# Side-chain changes in a nanobody against a Fusobacterium DUF4878 protein

Our target was a DUF4878 domain-containing protein from Fusobacterium.

Target sequence: MKKIFILMILGIFLTSCSNIGKREEITLKEKESLIVLIEDIKNNLQKGETELLEKTLIPSIRNNFAKDEIQNINFSKVNIFNSKPKFLGERATNIVGFNVQSSTIYYEVEYQLKNEEWKIVKFKERRR

Starting nanobody, numbered sequentially along the chain: QVQLVESGGGSVQAGGSLRLSCAASGSISSIYVVGWFRQAPGKEREGVAALLITTGKTYYADSVKGRFTVSLDNAKNTVYLQMNSLKPEDTALYYCAARRRSSRLRFDFYYYDYWGQGTQVTVSA

Predicted structure:
């Protein structure tokens, strides 16, 4: 009786441990995966390929508008540059600049790690 | 340069309908997008709907999709927001906003050059 009861409690405890919540810190590999993703998006855009960016965007009124506008841009004439991401747990932010000739528009970009993949939450235009 | 005047706000019971109007005047030929925004007390302003003037493409927040419809009357330079099946959570100050064609690199949905003063919508249970 006593040994069976202990085994039942231990089994419940083990299954409960498999469902630990989200982390306050992420691994170096996870951080590096965002840096790689940003570079891959930039390189694909330079080749006229928007699919990676489009599937990285979380659906929203904001991102659906941006997705449609982005499809009409020839990025081969656009200098794209970014700051190193700042991480806070499974979230990150950076600054992305888009430059054509003497005109530059800066965006604050928010990222979220979801199901082991980074997604873009939004682009917010920075005002001087 | 561009003036936007909202009208059509008011009080209705849940399940009711209202139509908001955004009348534009001034140098409107450069207007590319008209958007509707709302702000409830103590909350951030949020995008509700938008219309691309040149293509007629529309965008909706998920919370209003299927209930709200944006449309344009070119002859009157007026954009409408038809709001059906209204809920108490739709209670807010509603603004229209207009955006000039400037740079194609300006793809932030929340960037607008002109804003109206807003019209109140109150939905009671």
């Amino acid at each position: 009786m006593k040994k069976i009861f202990i085994l039942m409690i231990l089994g419940i405890f083990l299954t409960s441990c498999s469902n630990i919540g989200k982390r306050e810190e992420i691994t170096l590999k996870e951080k590096e995966s965002l840096i790689v993703l940003i570079e891959d998006i930039k390189n694909n855009l330079q080749k006229g390929e928007t699919e990676l960016l489009e599937k990285t965007l979380i659906p929203s009124i904001r991102n659906n508008f941006a997705k449609d506008e982005i499809q009409n841009i020839n990025f081969s004439k656009v200098n794209i540059f970014n700051s190193k991401p700042k991480f806070l747990g499974e979230r990150a932010t950076n600054i992305v600049g888009f430059n054509v000739q003497s005109s530059t528009i800066y965006y604050e970009v928010e990222y979220q790690l979801k199901n082991e993949e980074w997604k873009i939450v939004k682009f917010k235009e920075r005002r001087r | 340069q561009v003036q936007l005047v909202e009208s059509g706000g008011g009080s209705v019971q849940a399940g009711g309908s209202l139509r908001l109007s955004c009348a534009a005047s001034g140098s409107i030929s450069s207007i590319y997008v008209v958007g509707w925004f709302r702000q409830a007390p103590g909350k951030e302003r949020e995008g509700v709907a938008a219309l691309l003037i040149t293509t007629g493409k529309t965008y909706y927040a998920d919370s209003v999709k299927g209930r709200f419809t944006v449309s344009l009357d070119n002859a009157k330079n007026t954009v409408y927001l038809q709001m059906n099946s209204l809920k108490p959570e739709d209670t807010a100050l509603y603004y229209c906003a207009a955006r000039r064609r400037s740079s194609r690199l300006r793809f932030d949905f929340y960037y607008y050059d002109y804003w109206g003063q807003g019209t109140q919508v109150t939905v009671s249970a």

All the structures and outcomes here were computed by a prediction model, not measured, and real binding may differ.

## His32 and Gly106

Applied to the starting binder, histidine in place of Tyr32 and glycine in place of Arg106 were predicted to be highly detrimental to binding. Tyr32, in CDR1, had hydrogen-bonded to the target's Glu69, while Arg106, in CDR3, had lain against target Ile105 and formed a salt bridge with Glu125. The candidate could not be placed reliably, so we can only infer that those losses mattered.

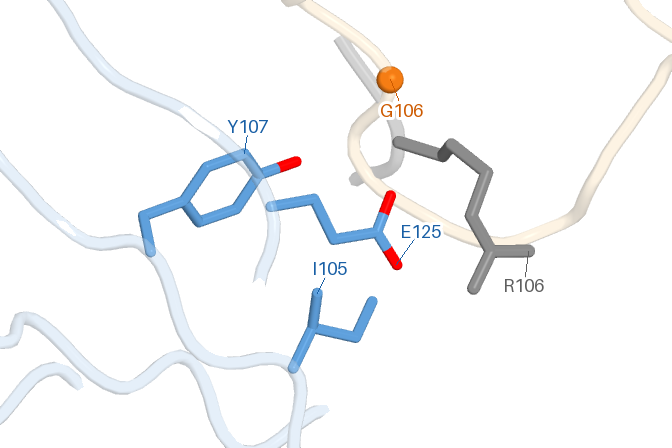
Glycine in place of Arg106 near target Ile105, Tyr107 and Glu125, with the old side chain gray, the new residue orange and the target blue. Each close-up shows one of several predicted models, with close polar atoms joined by dashes; the description keeps to bonds found in a majority of the models.

## Trp106 and Tyr109

With tryptophan in place of Arg106 and tyrosine in place of Phe109, predicted binding was far worse than that of the parent, our best design so far. No dependable pose emerged. Tryptophan could not supply arginine's charge, and tyrosine added a hydroxyl where Phe109 had nestled against target Ile61, Arg62 and Phe65. Either could have been costly.

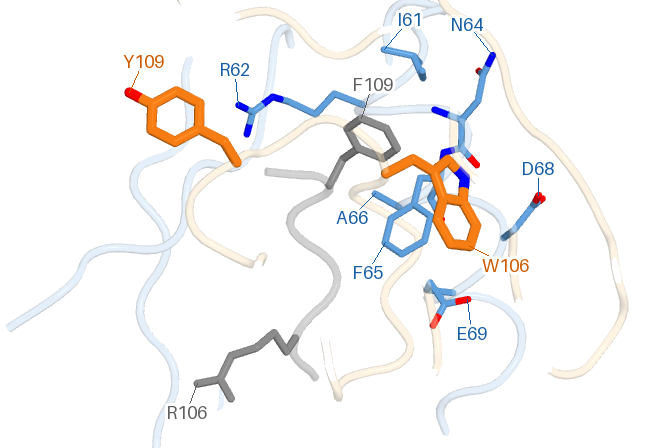
Trp106 and Tyr109, overlaid on the parent's pose, with target Ile61, Arg62 and Phe65.

## Lys52 and Ser54

For lysine in place of Leu52 and serine in place of Thr54, both in CDR2, the computed verdict was improved binding. Lys52 kept leucine's contact with target Phe65 and added a salt bridge to Glu69. Lysine suits such a spot, with a greasy stem for the ring and a charged tip for the acid. Position 54 made no steady contact before or after, so Lys52 was the likelier contributor, though it was not tested alone. Both changes went forward.

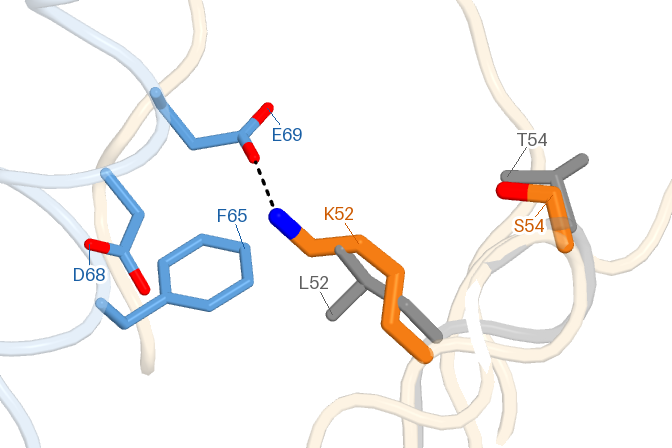
Lys52 and Ser54 with target Phe65, Asp68 and Glu69.

## Tyr109 and Ala111

The candidate with tyrosine in place of Phe109 and alanine in place of Tyr111 was predicted to bind much less tightly than its parent. Tyr111 had rested on target Arg127, but there was no trustworthy new pose for comparison. Tyr109 had now appeared in two heavy losses, which cast suspicion on its hydroxyl.

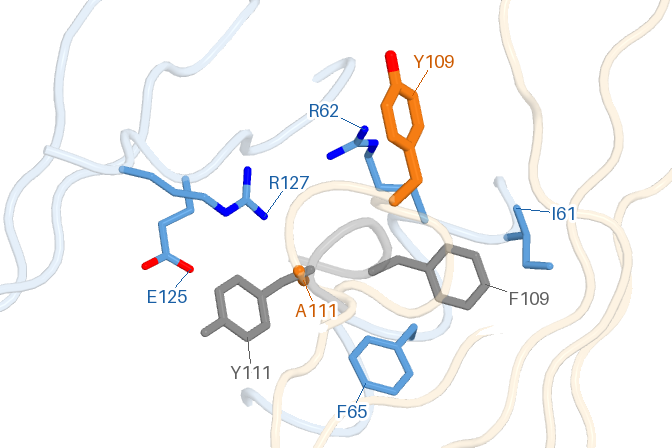
Tyr109 and Ala111, overlaid on the parent's pose, with target Ile61, Phe65 and Arg127.

## Lys106 and Gln108

With lysine in place of Arg106 and glutamine in place of Asp108, the nanobody was expected to bind far less avidly than the parent. Lys106 kept the charge, yet lost the salt bridge to target Glu125 and only grazed Glu69 and Tyr107. Gln108 hydrogen-bonded to target Glu125 but gave up aspartate's salt bridge to Arg62. Apparently conservative changes had removed two charge pairs, a plausible cause of the drop.

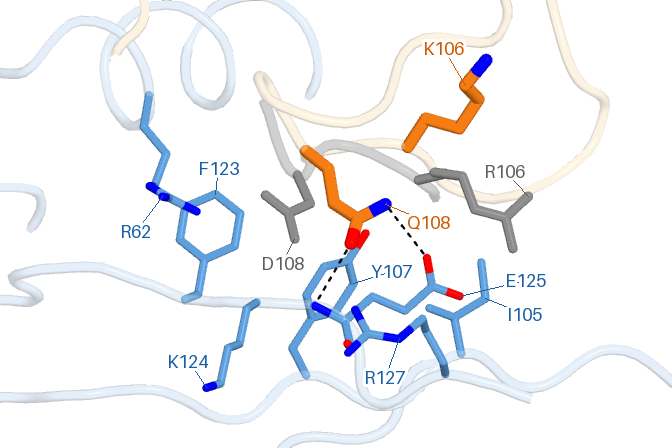
Lys106 and Gln108 with target Arg62, Tyr107 and Glu125.

## His106 and Gln109

Histidine in place of Arg106, together with glutamine in place of Phe109, was predicted to harm binding severely. The pose was too uncertain to read. Histidine is short and mostly neutral, probably a poor partner for target Glu125, and glutamine put a polar amide where a ring had met target Ile61 and Phe65.

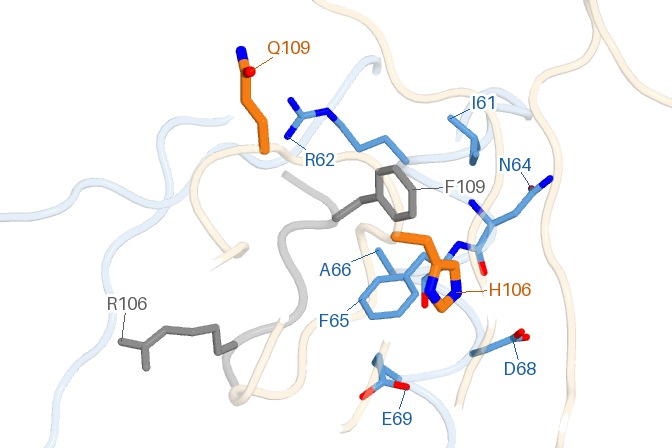
His106 and Gln109, overlaid on the parent's pose, with target Ile61, Arg62 and Phe65.

## Leu104 and Phe111

With leucine in place of Arg104 and phenylalanine in place of Tyr111, modelled binding was on par with the parent's. Arg104 had only brushed target Asn72 and Ile73, and leucine brushed Ile73. Phe111 rested on target Arg127 as tyrosine had. Neither the charge nor the hydroxyl seemed important, and the parent stayed.

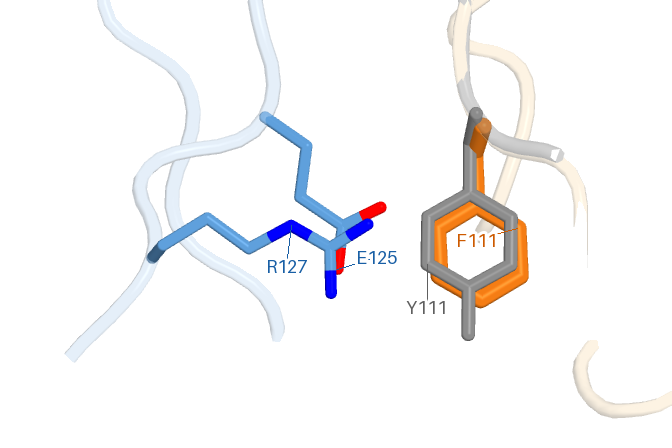
Phe111 with target Glu125 and Arg127.

## Leu109 and Phe112

The prediction for leucine in place of Phe109 and phenylalanine in place of Tyr112 was improved binding. Leucine met the same target residues as the ring had, Ile61, Arg62 and Phe65, so this patch did not require an aromatic partner. Position 112 had no lasting target contact either way, and binder Asp108 lost its contact with target Lys124. The contacts did not explain the gain. This candidate became the parent.

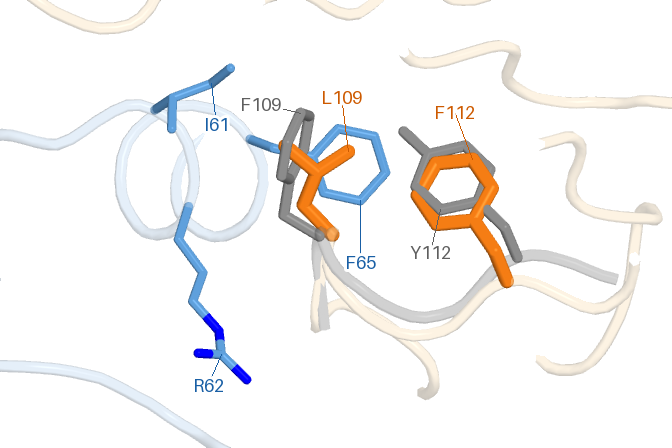
Leu109 and Phe112 with target Ile61, Arg62 and Phe65.

## Ile108 and Trp109

The candidate carrying isoleucine in place of Asp108 and tryptophan in place of Leu109 was computed to bind far less tightly. Ile108 leaned on target Tyr107 and Phe123, but the salt bridge to Arg62 and the hydrogen bond to Glu125's backbone were gone. Trp109 kept leucine's partners. The lost polar bonds offered the simplest explanation, although tryptophan's bulk may also have hurt.

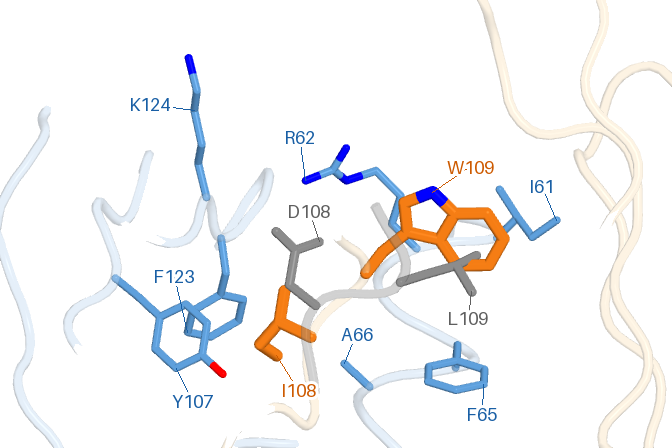
Ile108 and Trp109 with target Arg62, Phe65, Tyr107 and Phe123.

## Asp99 and Ala111

With aspartate in place of Arg99 and alanine in place of Tyr111, the binder was expected to hold the target more avidly than the parent did. Position 99 gave up its contact with target Phe65, while binder Lys52 settled back against that ring and binder Phe107 reached target Ile73. Ala111 touched target Glu125, as tyrosine had in this parent. Perhaps smaller side chains let the loops seat better. Both changes were kept, and alanine's presence here pointed further toward Tyr109 as the trouble in their earlier pairing.

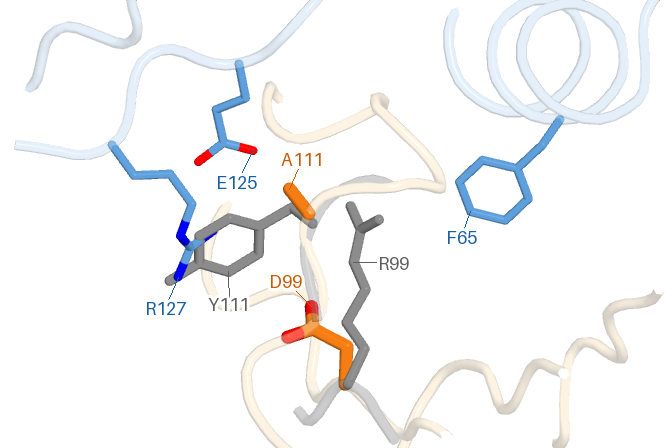
Asp99 and Ala111 with target Phe65, Glu125 and Arg127.

## Tyr107 and Gly111

In this new parent, tyrosine in place of Phe107 and glycine in place of Ala111 were predicted to be very damaging to binding. Phe107 had filled a largely hydrophobic pocket formed by the target's Ala66, Glu69, Ile70, Ile73, Phe98, Tyr107 and Phe123. Burying a hydroxyl there could be costly, and glycine might have loosened the loop, but without a reliable pose both remained guesses.

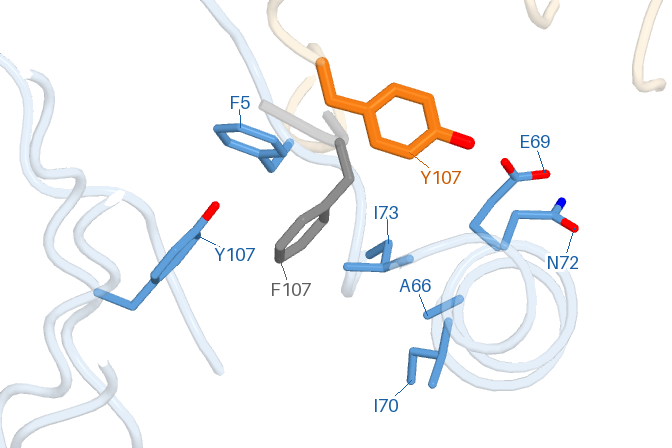
Tyrosine in place of binder Phe107, with target Ala66, Glu69, Ile70 and Ile73.

## Met107 and Trp109

With methionine in place of Phe107 and tryptophan in place of Leu109, computed binding fell far below the parent's. Methionine stayed in the pocket but no longer reached target Ala66 or Glu69, and binder Arg106 lost its packing against target Ile105 and Glu125. Trp109 again kept leucine's partners. An underfilled pocket, crowding at 109, or both could have been responsible.

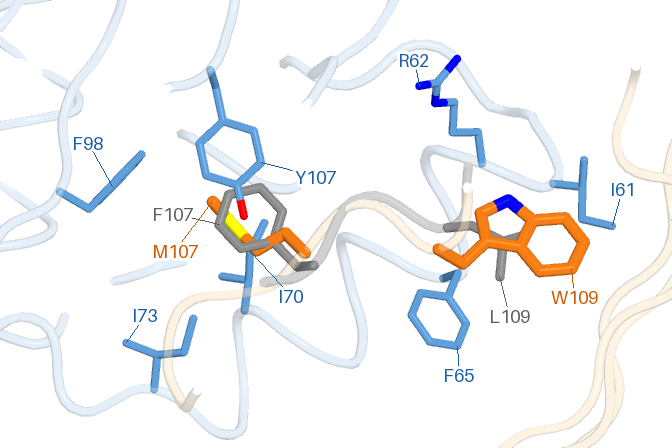
Met107 and Trp109 with target Ile61, Phe65, Ile70 and Phe98.

## Trp107 and Glu111

For tryptophan in place of Phe107 and glutamate in place of Ala111, the modelled verdict was greatly worsened binding. Tryptophan kept every pocket contact and added target Phe75, while Glu111 merely skimmed target Lys124. But binder Asp108 lost its salt bridge to target Arg62 and sat near the like-charged Glu125. Binder Lys52 and Leu105 also came away from target Phe65 and Val78, respectively. The extra pocket contact seemed outweighed by the disturbance around it.

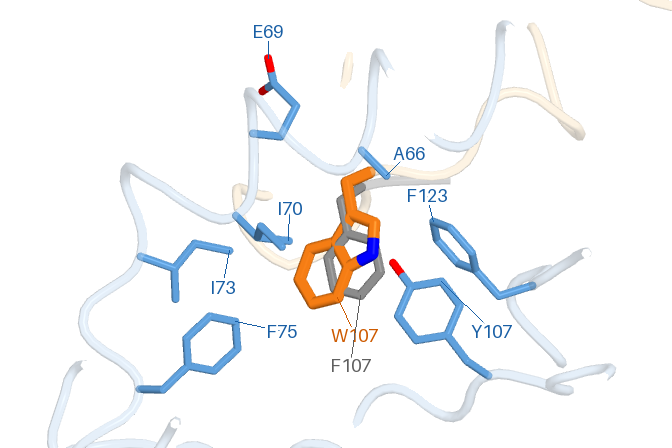
Trp107 with target Ile70, Ile73, Phe75 and Phe123.

## Ile107 and Gln110

The candidate with isoleucine in place of Phe107 and glutamine in place of Tyr110 was predicted to bind less tightly, a clear loss but milder than the last. Isoleucine held much of the pocket yet missed target Ile73 and Phe98. Gln110 lay against target Arg62 as tyrosine had, so isoleucine's shorter reach was the more apparent explanation.

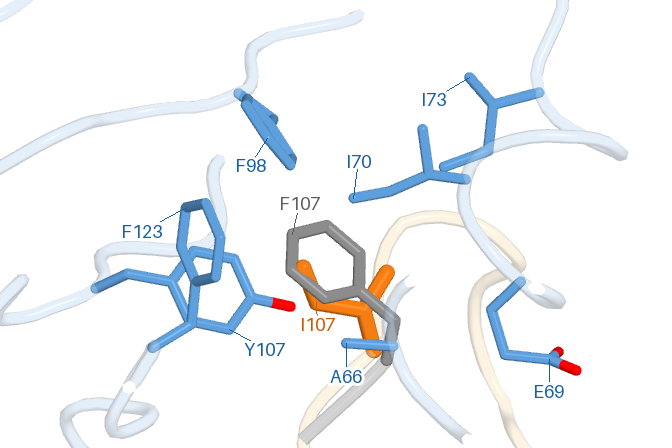
Ile107 with target Ala66, Ile70, Ile73 and Phe98.

## Thr32 and Gln107

With threonine in place of Tyr32 and glutamine in place of Phe107, the nanobody was expected to bind much less avidly. The model found no convincing arrangement. Threonine was probably too short for tyrosine's hydrogen bond to target Glu69, and glutamine too polar for the pocket.

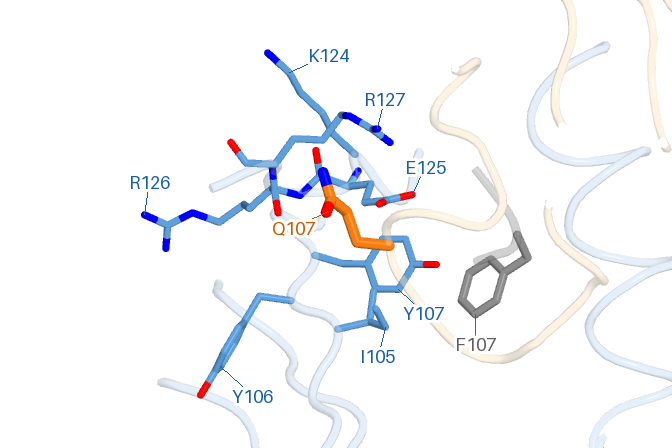
Gln107, overlaid on the parent's pose, with target Ile105, Tyr107 and Glu125.

## Tyr52 and Asn108

Tyrosine in place of Lys52 and asparagine in place of Asp108 were predicted to weaken binding sharply. Each removed a charge that had made a salt bridge, Lys52's with target Glu69 and Asp108's with target Arg62. That was a reasonable explanation, though the pose was too uncertain to confirm it.

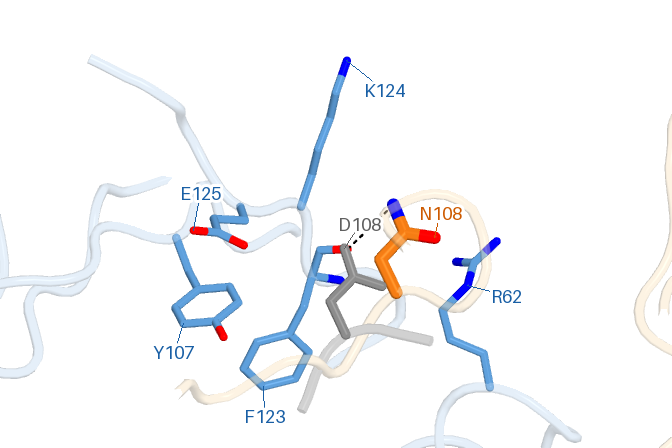
Asn108 with target Arg62, Lys124 and Glu125.

## Phe105 and Lys111

With phenylalanine in place of Leu105 and lysine in place of Ala111, predicted binding was far poorer than the parent's. Phe105 kept leucine's contacts with target Ile73, Val78 and Phe98 and added Val100 and Ile105, but its backbone lost the hydrogen bond to target Tyr107. Binder Arg106 slipped off target Ile105, and Lys111 brought a positive charge close to target Arg127. A displaced loop and charge repulsion may both have contributed.

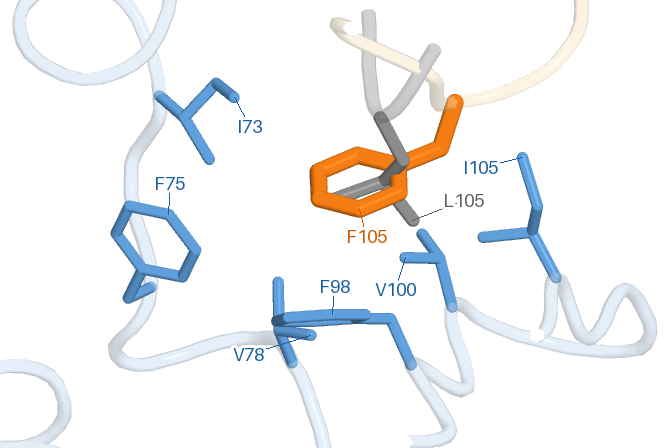
Phe105 with target Ile73, Val78, Phe98 and Val100.

## Ile57 and Ile109

For isoleucine in place of both Lys57 and Leu109, the computed verdict was much weaker binding. No credible pose was available. Isoleucine could not replace Lys57's salt bridge to target Asp68, and at 109 its branch near the backbone may have fitted poorly against target Ile61, Arg62 and Phe65.

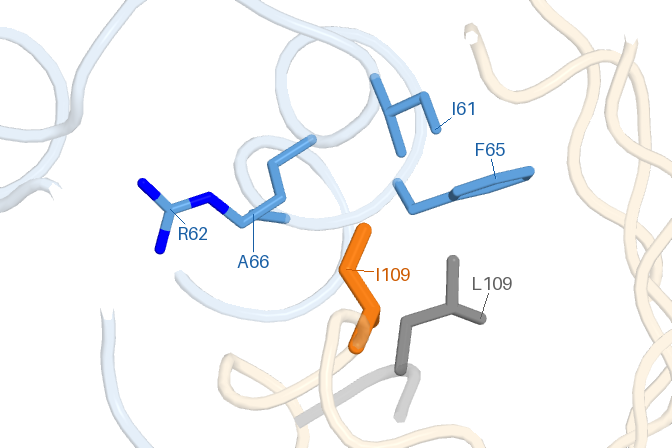
Ile109 with target Ile61, Arg62, Phe65 and Ala66.

## Lys52, Ser54, Asp99, Leu109, Ala111 and Phe112 together

The best design overall carried these six changes. It had a confidently modelled interface and was predicted to bind far better than the starting nanobody.

Final sequence: QVQLVESGGGSVQAGGSLRLSCAASGSISSIYVVGWFRQAPGKEREGVAALKISTGKTYYADSVKGRFTVSLDNAKNTVYLQMNSLKPEDTALYYCAADRRSSRLRFDLYAFDYWGQGTQVTVSA

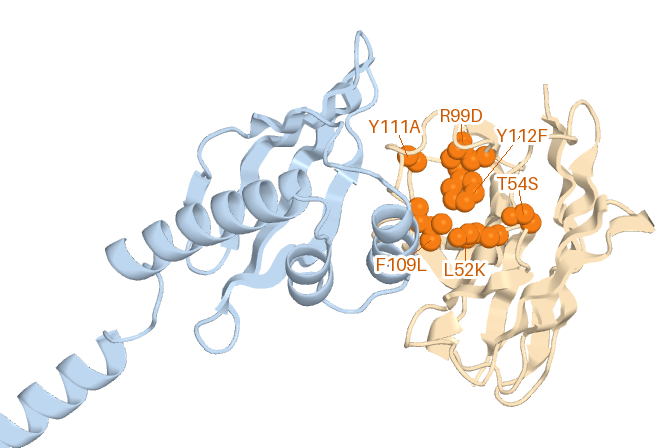
The whole final complex, with the target pale blue, the binder pale orange and the changed side chains as orange spheres.

So what did this target want? The predictions favored a hydrophobic centre in CDR3: Phe107 in the pocket between the target's helix and strands, Leu105 beside it, and Leu109 against target Ile61, Arg62 and Phe65. The backbones of binder residues 105 and 107 both hydrogen-bonded to target Tyr107.

Around that centre, they favored matched charges. The binder's Lys52, Lys57, Arg106, Asp108 and Asp113 paired with the target's Glu69, Asp68, Glu125, Arg62 and Arg127, respectively. Binder Tyr32 and Tyr59 added hydrogen bonds to target Glu69 and Asp68. Binder position 104 seemed forgiving, and 111 accepted alanine or an aromatic ring.

Because changes came in pairs, the cautions about single residues remained inferences. The predictions favored keeping the salt bridges and avoiding a larger residue at 105, glycine or a charge at 111, and polar, oversized or beta-branched side chains at 109. At 107, no candidate with a larger, smaller or more polar residue matched the parent's phenylalanine.